The target was PCu(A)C, a bacterial copper chaperone. Its binding site spanned a patch of β-strands bearing methionines, histidines and arginines, together with the proline-rich loops beside it.

Target sequence: MFKRAFYSLLALGLAAPALAKVEAVDGYVRLLPPGSPNTAAFLVLKNDADKPVKLVAAASPEVGRAELHTHLHENGVMRMRQVESIAIPAKGEVALKPGSFHVMLFEVRELSQGTPFPLTLTMDDGQTLELSLPVKPIEPMAGMQH

Starting minibinder, 76 residues: DDFLKSEISKRLINGVYNFFITVGPNPENFKLLSSLFSDEEIEIIKEYIRRMRKGQKYKTPYGKYLKEFLEYLESQ

Computed backbone of the complex, before any changes:
Amino acid sequence: MFKRAFYSLLALGLAAPALAKVEAVDGYVRLLPPGSPNTAAFLVLKNDADKPVKLVAAASPEVGRAELHTHLHENGVMRMRQVESIAIPAKGEVALKPGSFHVMLFEVRELSQGTPFPLTLTMDDGQTLELSLPVKPIEPMAGMQH
Amino acid sequence: DDFLKSEISKRLINGVYNFFITVGPNPENFKLLSSLFSDEEIEIIKEYIRRMRKGQKYKTPYGKYLKEFLEYLESQ
């Protein structure tokens, strides 16, 4: 009678996730325009790690598609452009703000003031942020009269 | 109104809305916004806003900024 004992010495490689995380602050989504199913989300991403991290995906159960976008200035002309990722410097931050980087939201289902909007962000290192963002009306720049 | 429902008119006005959302509705941005369209497309946008304003269907902040953009376009 032959015994078969397999010692699997695969006792390494369980890296605990680093406790340093990407954090989102000051996030919001803009109220939909009349008859348009598209809007955008804005926020600040802070990276407390010693290495850069990239935002690579966004998703919501309330949208058909989410994309990472920026505005580029070429020869005095501004263009909106989809990007594959948004870099967050080591021990730094990046702002997703009007006129700059943003999360474009397409085919929006449910979006209303007073109901937080669910948004999930995915980093290139596998971190995810599950956010509940306030919905805000579009307004002029702070301190302007209309 | 068949004009307001056309695919061309909807695409153009949605382009204006997307600019308001992603950049801002402030008047200092209107020169840049208008530069994203051809002269023919600007005329379509102007007519769209004129018809929308006559119907007074939209008393939202977006409607206000469309009216301000129309005023800018007509002043050029």
């Amino acid at each position: 009678m032959f015994k078969r004992a397999f010692y699997s010495l695969l006792a390494l490689g369980l890296a605990a996730p680093a406790l340093a995380k990407v954090e989102a602050v000051d996030g919001y989504v803009r109220l939909l325009p009349p008859g348009s199913p598209n809007t955008a989300a804005f926020l600040v991403l802070k990276n407390d790690a010693d290495k850069p991290v990239k935002l690579v995906a966004a998703a919501s159960p309330e949208v058909g598609r989410a994309e990472l976008h920026t505005h580029l200035h070429e020869n005095g002309v501004m263009r909106m452009r989809q990007v594959e990722s948004i870099a967050i410097p080591a021990k730094g931050e990046v702002a997703l703000k009007p006129g700059s980087f943003h999360v474009m939201l397409f085919e929006v289902r449910e979006l209303s003031q007073g109901t937080p909007f669910p948004l999930t962000l995915t980093m290139d290192d596998g971190q995810t942020l599950e956010l509940s963002l306030p919905v805000k009306p579009i307004e002029p720049m702070a301190g302007m009269q209309h | 109104d068949d004009f307001l429902k056309s695919e061309i008119s909807k695409r153009l006005i949605n382009g204006v809305y997307n600019f308001f959302i992603t950049v801002g509705p402030n008047p200092e941005n209107f020169k840049l916004l208008s530069s994203l369209f051809s002269d023919e497309e600007i005329e379509i946008i102007k007519e769209y806003i004129r018809r929308m304003r006559k119907g007074q269907k939209y008393k939202t902040p977006y409607g206000k900024y469309l009216k301000e953009f129309l005023e800018y376009l007509e002043s050029q």

Every structure and outcome here was computed, and nothing was measured. In the starting model, the end of the binder's first helix lay against the strands near target R30, H71 and M80, while helix 4 met the target loops around P33 and I138. Each mutant was built on and compared with the reference, meaning the best design up to that point.

The first mutant was N26E, at a binder loop asparagine that only grazed target P140, M141 and M144. Predicted affinity increased relative to the starting design, and this mutant became the reference. The glutamate packed against target P140. Its extra methylene probably helped it reach the proline ring; no salt bridge appeared that would point to the charge.

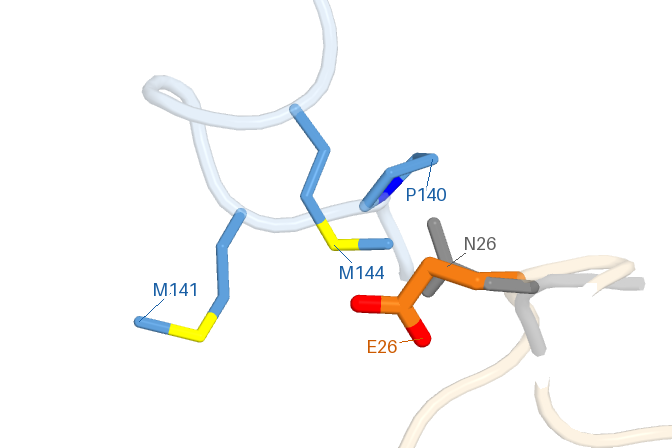
N26E beside target P140, M141 and M144, with the old side chain in gray, the new one in orange and target residues in blue. The close-ups each come from a single predicted structure, whose polar contacts are dashed; some don't hold up in repeat predictions, and the text doesn't count them.

I21M changed a helix 1 isoleucine that lay against target P33, T39 and A40 and hydrogen-bonded through its backbone to target R30. In terms of predicted binding, it was a large step backward. The binder could no longer be placed with confidence, leaving no new contacts to inspect. A compact, β-branched side chain may have fitted this spot in a way that flexible methionine could not.

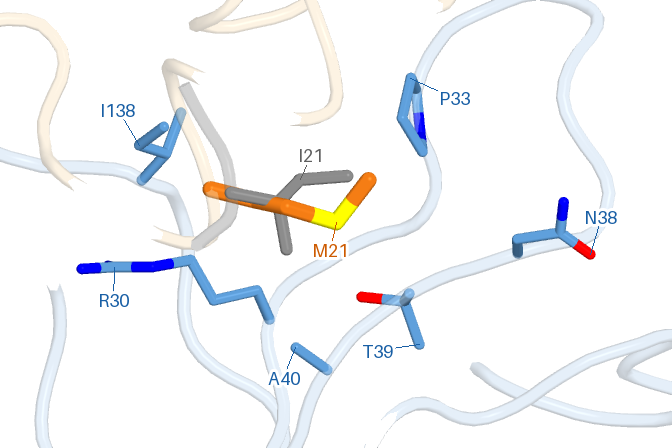
I21M among target R30, P33, T39 and A40.

In helix 4, Y62E replaced a tyrosine that hydrogen-bonded to the backbone of target L31 and packed against target L31, L32, P33, P34 and I138. Per the model, this probably impaired recognition severely. Again no reliable pose emerged. Glutamate would remove the ring that bridged these loops and set a charge among nonpolar side chains, either of which could explain the loss.

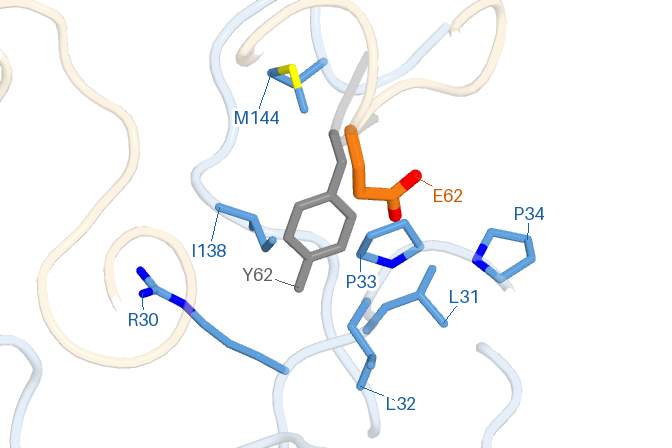
Y62E with target L31, L32, P33, P34 and I138.

F20I altered a helix 1 residue whose contact was a backbone hydrogen bond to target R30. The modelled interaction was essentially unaffected, and the reference was kept. Isoleucine preserved the bond and added packing against target I138, while binder F19 lost touch with target M78. A contact made through the main chain presumably left some freedom in the choice of hydrophobic side chain.

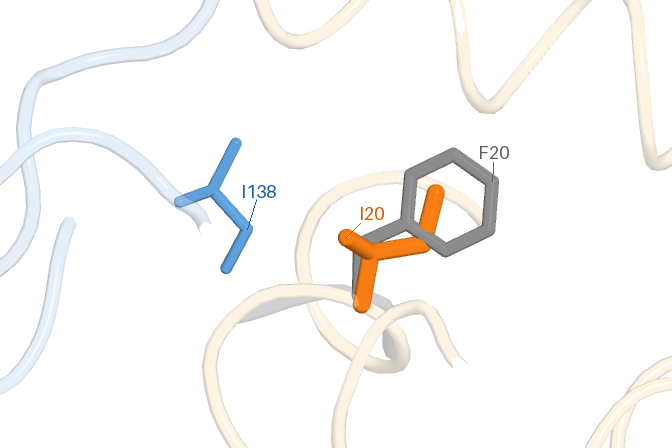
F20I next to target I138.

V23S+G24A changed the valine at the end of helix 1, which rested on target H71 and M78, and the following loop glycine, which skimmed target R30. There was reason to expect much weaker binding. Serine gave up the valine's packing and made a backbone hydrogen bond to target R30, alanine just reached target P98 and G99, and binder T22 gained a backbone hydrogen bond to target H71. The cost may have come from losing nonpolar surface or from losing glycine's flexibility at the helix exit; the pair did not separate them.

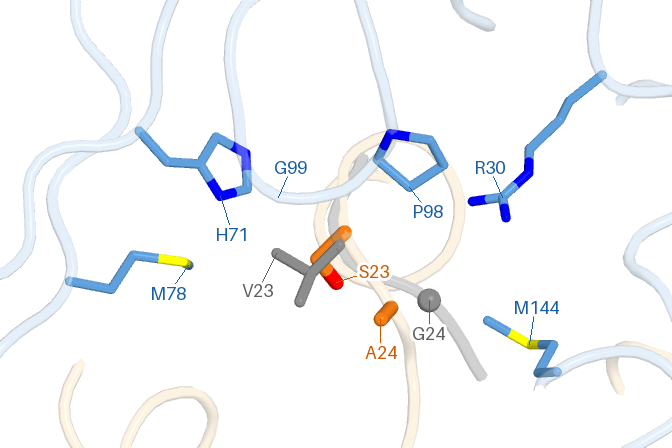
V23S+G24A with target R30, H71, M78, P98 and G99.

V23W put tryptophan in place of the same valine against target H71 and M78. Computed affinity decreased relative to the reference. Yet tryptophan kept both partners, hydrogen-bonded to the histidine and extended to target G99. These contacts did not explain the decline, though so large a ring may have been awkward to accommodate.

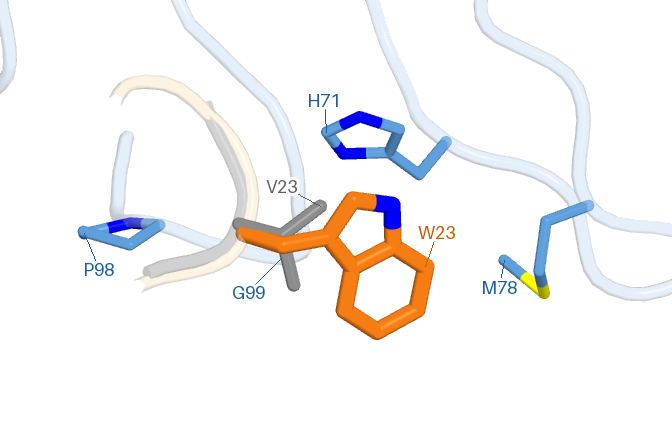
V23W near target H71, M78 and G99.

In helix 2, L36F replaced a leucine that leaned on target M78. For predicted binding, this was a major setback. Phenylalanine still met that methionine, but binder F19 no longer did. The rigid ring may have disturbed local packing, although F20I had shed the same contact without penalty, so that loss alone was an unlikely explanation.

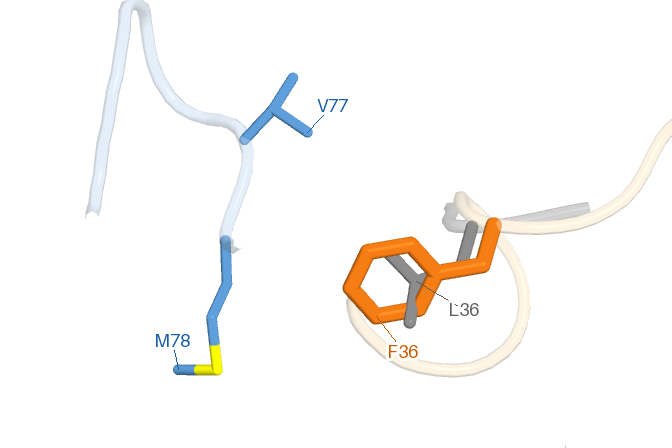
L36F beside target V77 and M78.

Y17L exchanged the helix 1 tyrosine lying across target P33 and P34. The model indicated that recognition was probably greatly impaired. Leucine retained only the contact with target P33. Aromatic faces pack well against proline rings, and the smaller aliphatic side chain apparently could not cover the pair.

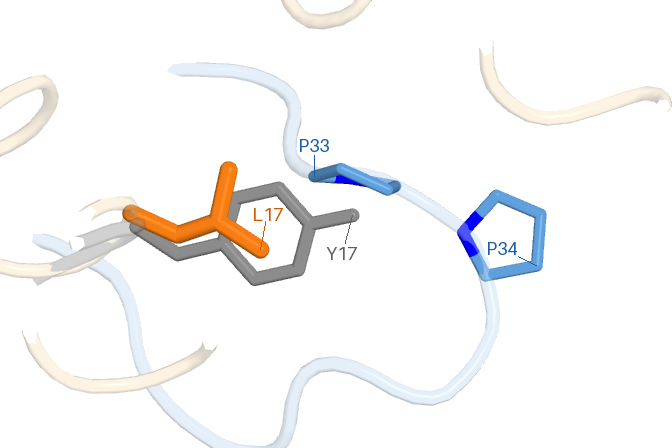
Y17L with target P33 and P34.

N14Q lengthened a helix 1 asparagine that lightly touched target S36. With this substitution, interaction was predicted to be disfavoured. Glutamine made only glancing contact with target S36, P37 and N38. Elsewhere, binder P25 gained packing against target P140, and binder E26 a hydrogen bond to the backbone of target M141. Nothing in these contacts accounted for the decline.

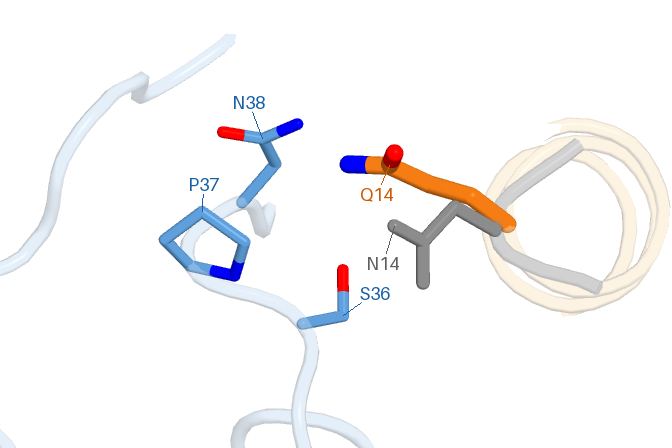
N14Q near target S36, P37 and N38.

V23L+E26W changed both the valine on target H71 and M78 and the glutamate on target P140. Binding was expected to be weaker. Leucine kept the valine's partners, tryptophan spread over target I138, E139 and P140, and binder Y65 hydrogen-bonded to the backbone of target I138. However, binder F20 lost its bond to target R30, and binder F19 its packing against target M78. Helix 1 may have shifted, but neither substitution could be singled out.

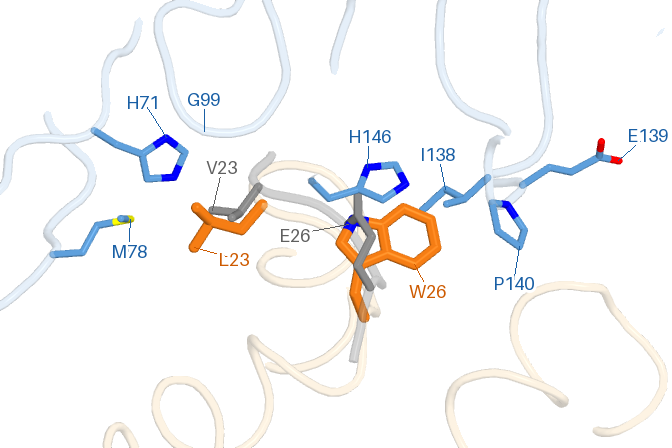
V23L+E26W with target H71, M78, I138, E139 and P140.

R11K altered a helix 1 arginine that had no persistent contact with the target. Predicted affinity roughly matched that of the reference, and the substitution was not carried forward. Lysine also stayed clear of the target, so exchanging one positive side chain for another presumably changed little at the interface.

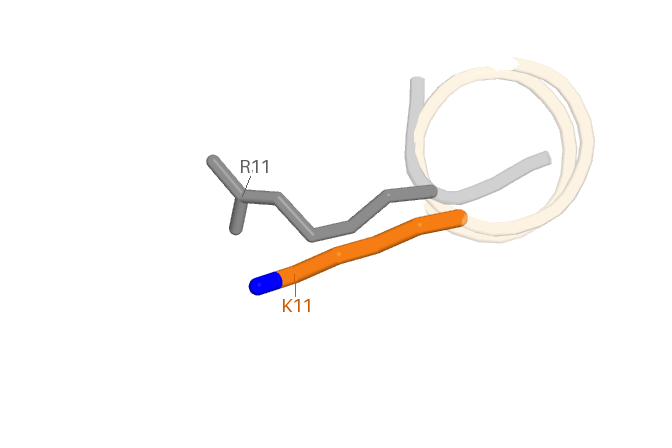
R11K on the binder, with no target residue near enough to be drawn.

T22Y replaced a closely engaged helix 1 threonine, which hydrogen-bonded to target H71, packed against target M80, H102 and M104, and shared a main-chain hydrogen bond with target G99. In modelled binding, the mutant fell far behind the reference. No trustworthy arrangement of the complex was found. Threonine offers a hydroxyl and a methyl close to the backbone, a likely match for this cluster of histidines and methionines, and tyrosine was probably too big to fit.

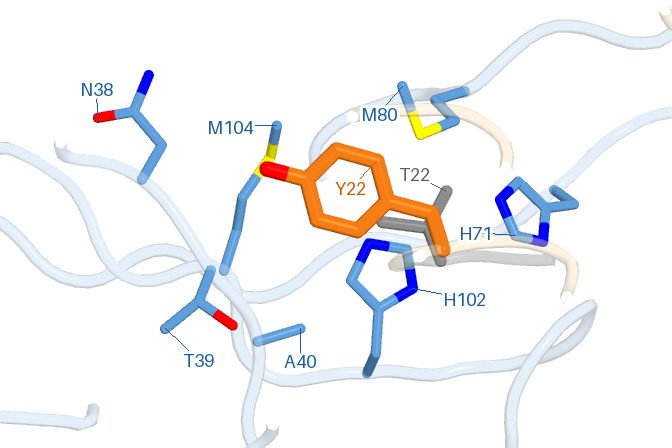
T22Y among target H71, M80, H102 and M104.

F20T returned to the phenylalanine whose backbone bonded to target R30. Per the model, it probably impaired recognition. Like isoleucine, threonine kept the bond and reached target I138, but now binder I21, V23 and Y65 lost their packing against target A40, H71 and I138, respectively. Since isoleucine had been tolerated, the position seemed to need hydrophobic bulk, aromatic or not, to keep its neighbours seated.

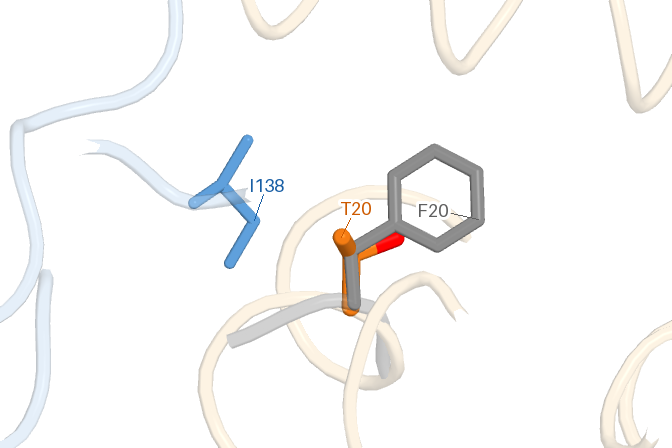
F20T next to target I138.

S35K changed a helix 2 serine with no lasting target contact. Interaction was predicted to be favoured, and the mutant, now carrying N26E+S35K, became the reference. Lysine itself only brushed target G76 and V77. Binder I21 gained packing against target R30 and binder L36 against target R79, while binder F19 and L32 left target M78. The benefit may therefore have come from a small resettling of the helices on the strands.

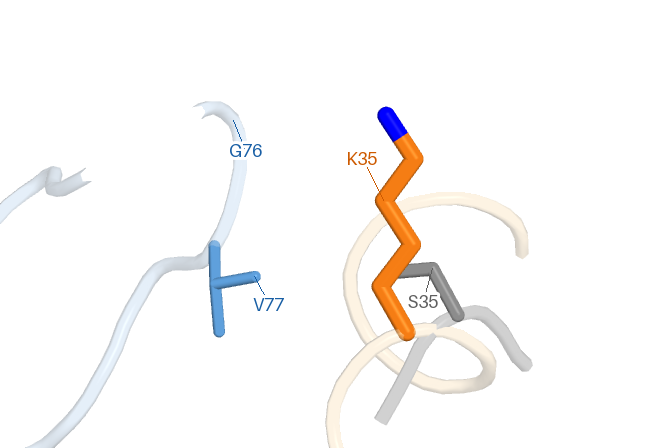
S35K beside target G76 and V77.

I21L+L36F altered the isoleucine now packed against target R30, P33, T39 and A40, and the leucine on target R79. There was reason to expect far weaker binding. Binder L21 kept the backbone bond and most of the packing but lost target A40. Binder F36 touched target M78 and R79, and binder L32 returned to that methionine. L36F alone had been very costly in the earlier reference, so the share due to I21L remained uncertain.

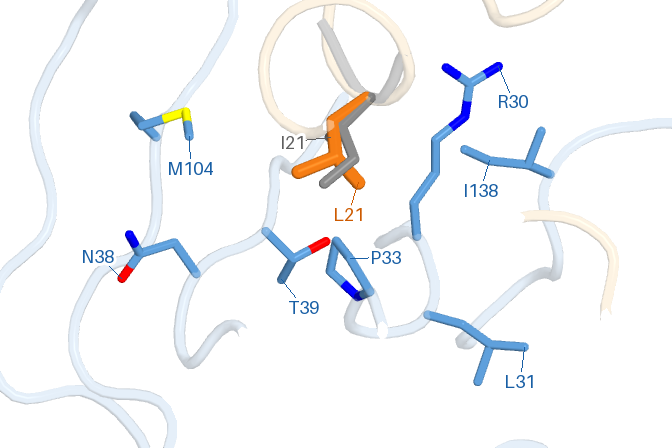
The I21L substitution with target R30, P33 and T39.

Y17I+L36E replaced the tyrosine on target P33 and P34 along with the leucine on target R79. Computed affinity dropped sharply. Isoleucine made no stable target contact, and glutamate merely skirted target V77 and M78, without pairing with the nearby arginine. Binder V23 gained target G99, but binder I21 and K57 lost their packing against target R30 and P34, respectively. Uncovering the prolines was a plausible cause, as with Y17L, though a charge in place of leucine could also have contributed.

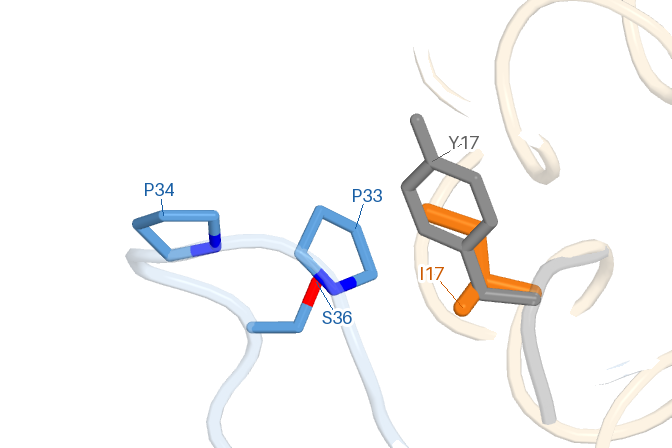
The Y17I substitution near target P33, P34 and S36.

N14Q+V23Y changed the asparagine at the fringe of target G35 and S36 and the valine on target H71 and M78. In terms of predicted binding, it was a step backward. Glutamine again grazed target S36, P37 and N38, tyrosine added target G99 to the valine's partners, and binder L36 lost target R79. Both N14Q and an aromatic residue at binder position 23 had fared worse before, so either might have been responsible.

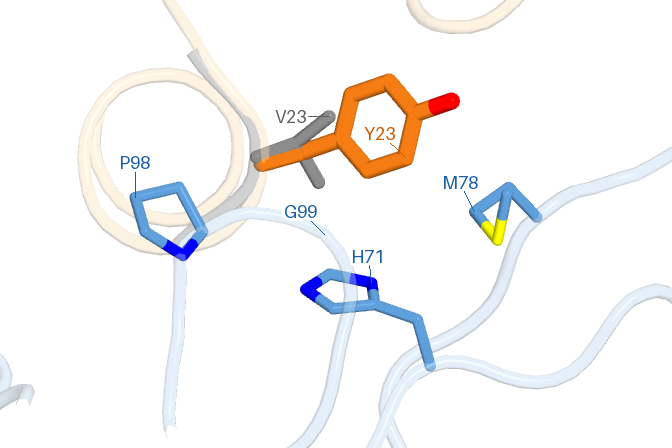
The V23Y substitution with target H71, M78 and G99.

N18T+Y58D changed a helix 1 asparagine in marginal contact with target N38 and M104, and a loop tyrosine with no consistent target contact. According to the model, the pair probably enhanced recognition, and it became the reference. Threonine packed against target M80, while aspartate only approached target P34, which binder K57 no longer packed against. Binder P25 and E26 gained packing against target P140 and M141, respectively. Threonine's methyl group plausibly suited the methionine, but neither substitution was tested alone.

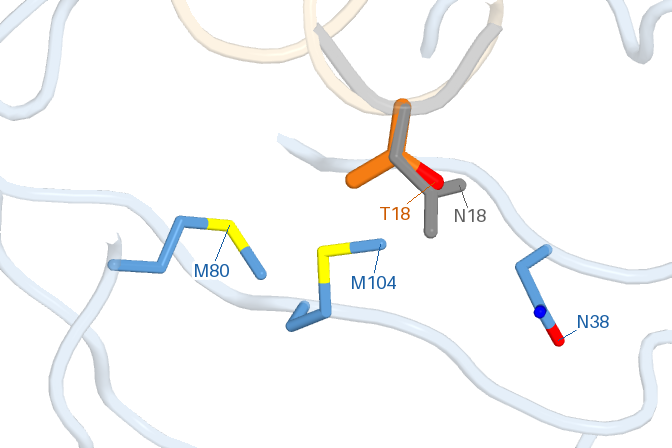
The N18T substitution among target N38, M80 and M104.

That mutant was the best design overall. It carried N18T+N26E+S35K+Y58D, had a confidently modelled interface, and was predicted to bind far better than the start.

Final sequence: DDFLKSEISKRLINGVYTFFITVGPEPENFKLLSKLFSDEEIEIIKEYIRRMRKGQKDKTPYGKYLKEFLEYLESQ

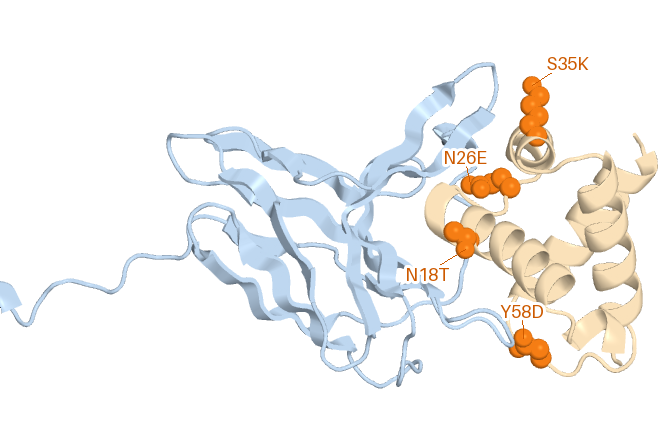
The whole final complex, with the target pale blue, the binder pale orange and side chains that differ from the start as orange spheres.

Taken together, the predictions favoured a binder anchored by compact side chains at the end of helix 1. Binder I21 fitted against target R30, P33, T39 and A40, binder T22 supplied a small hydrogen-bonding group among target H71, M80, H102 and M104, and binder V23 covered target H71 and M78. The backbones of binder residues 20 and 21 engaged target R30, with either phenylalanine or isoleucine serving at 20. Tyrosines at binder positions 17 and 62 suited the target's P33 and P34, and leucine was preferred at binder position 36.

Around that core, the predictions favoured a binder with glutamate at 26, lysine at 35, and threonine at 18 together with aspartate at 58. They argued against methionine at 21, aromatic bulk at 22, 23 or 36, losing the ring at 17, an acid at 62, a small polar residue at 20, glutamine at 14, and the V23S+G24A pair. Larger side chains often touched more of the target without improving predicted binding; the gains came from changing lightly engaged or noncontacting positions while the core residues were kept.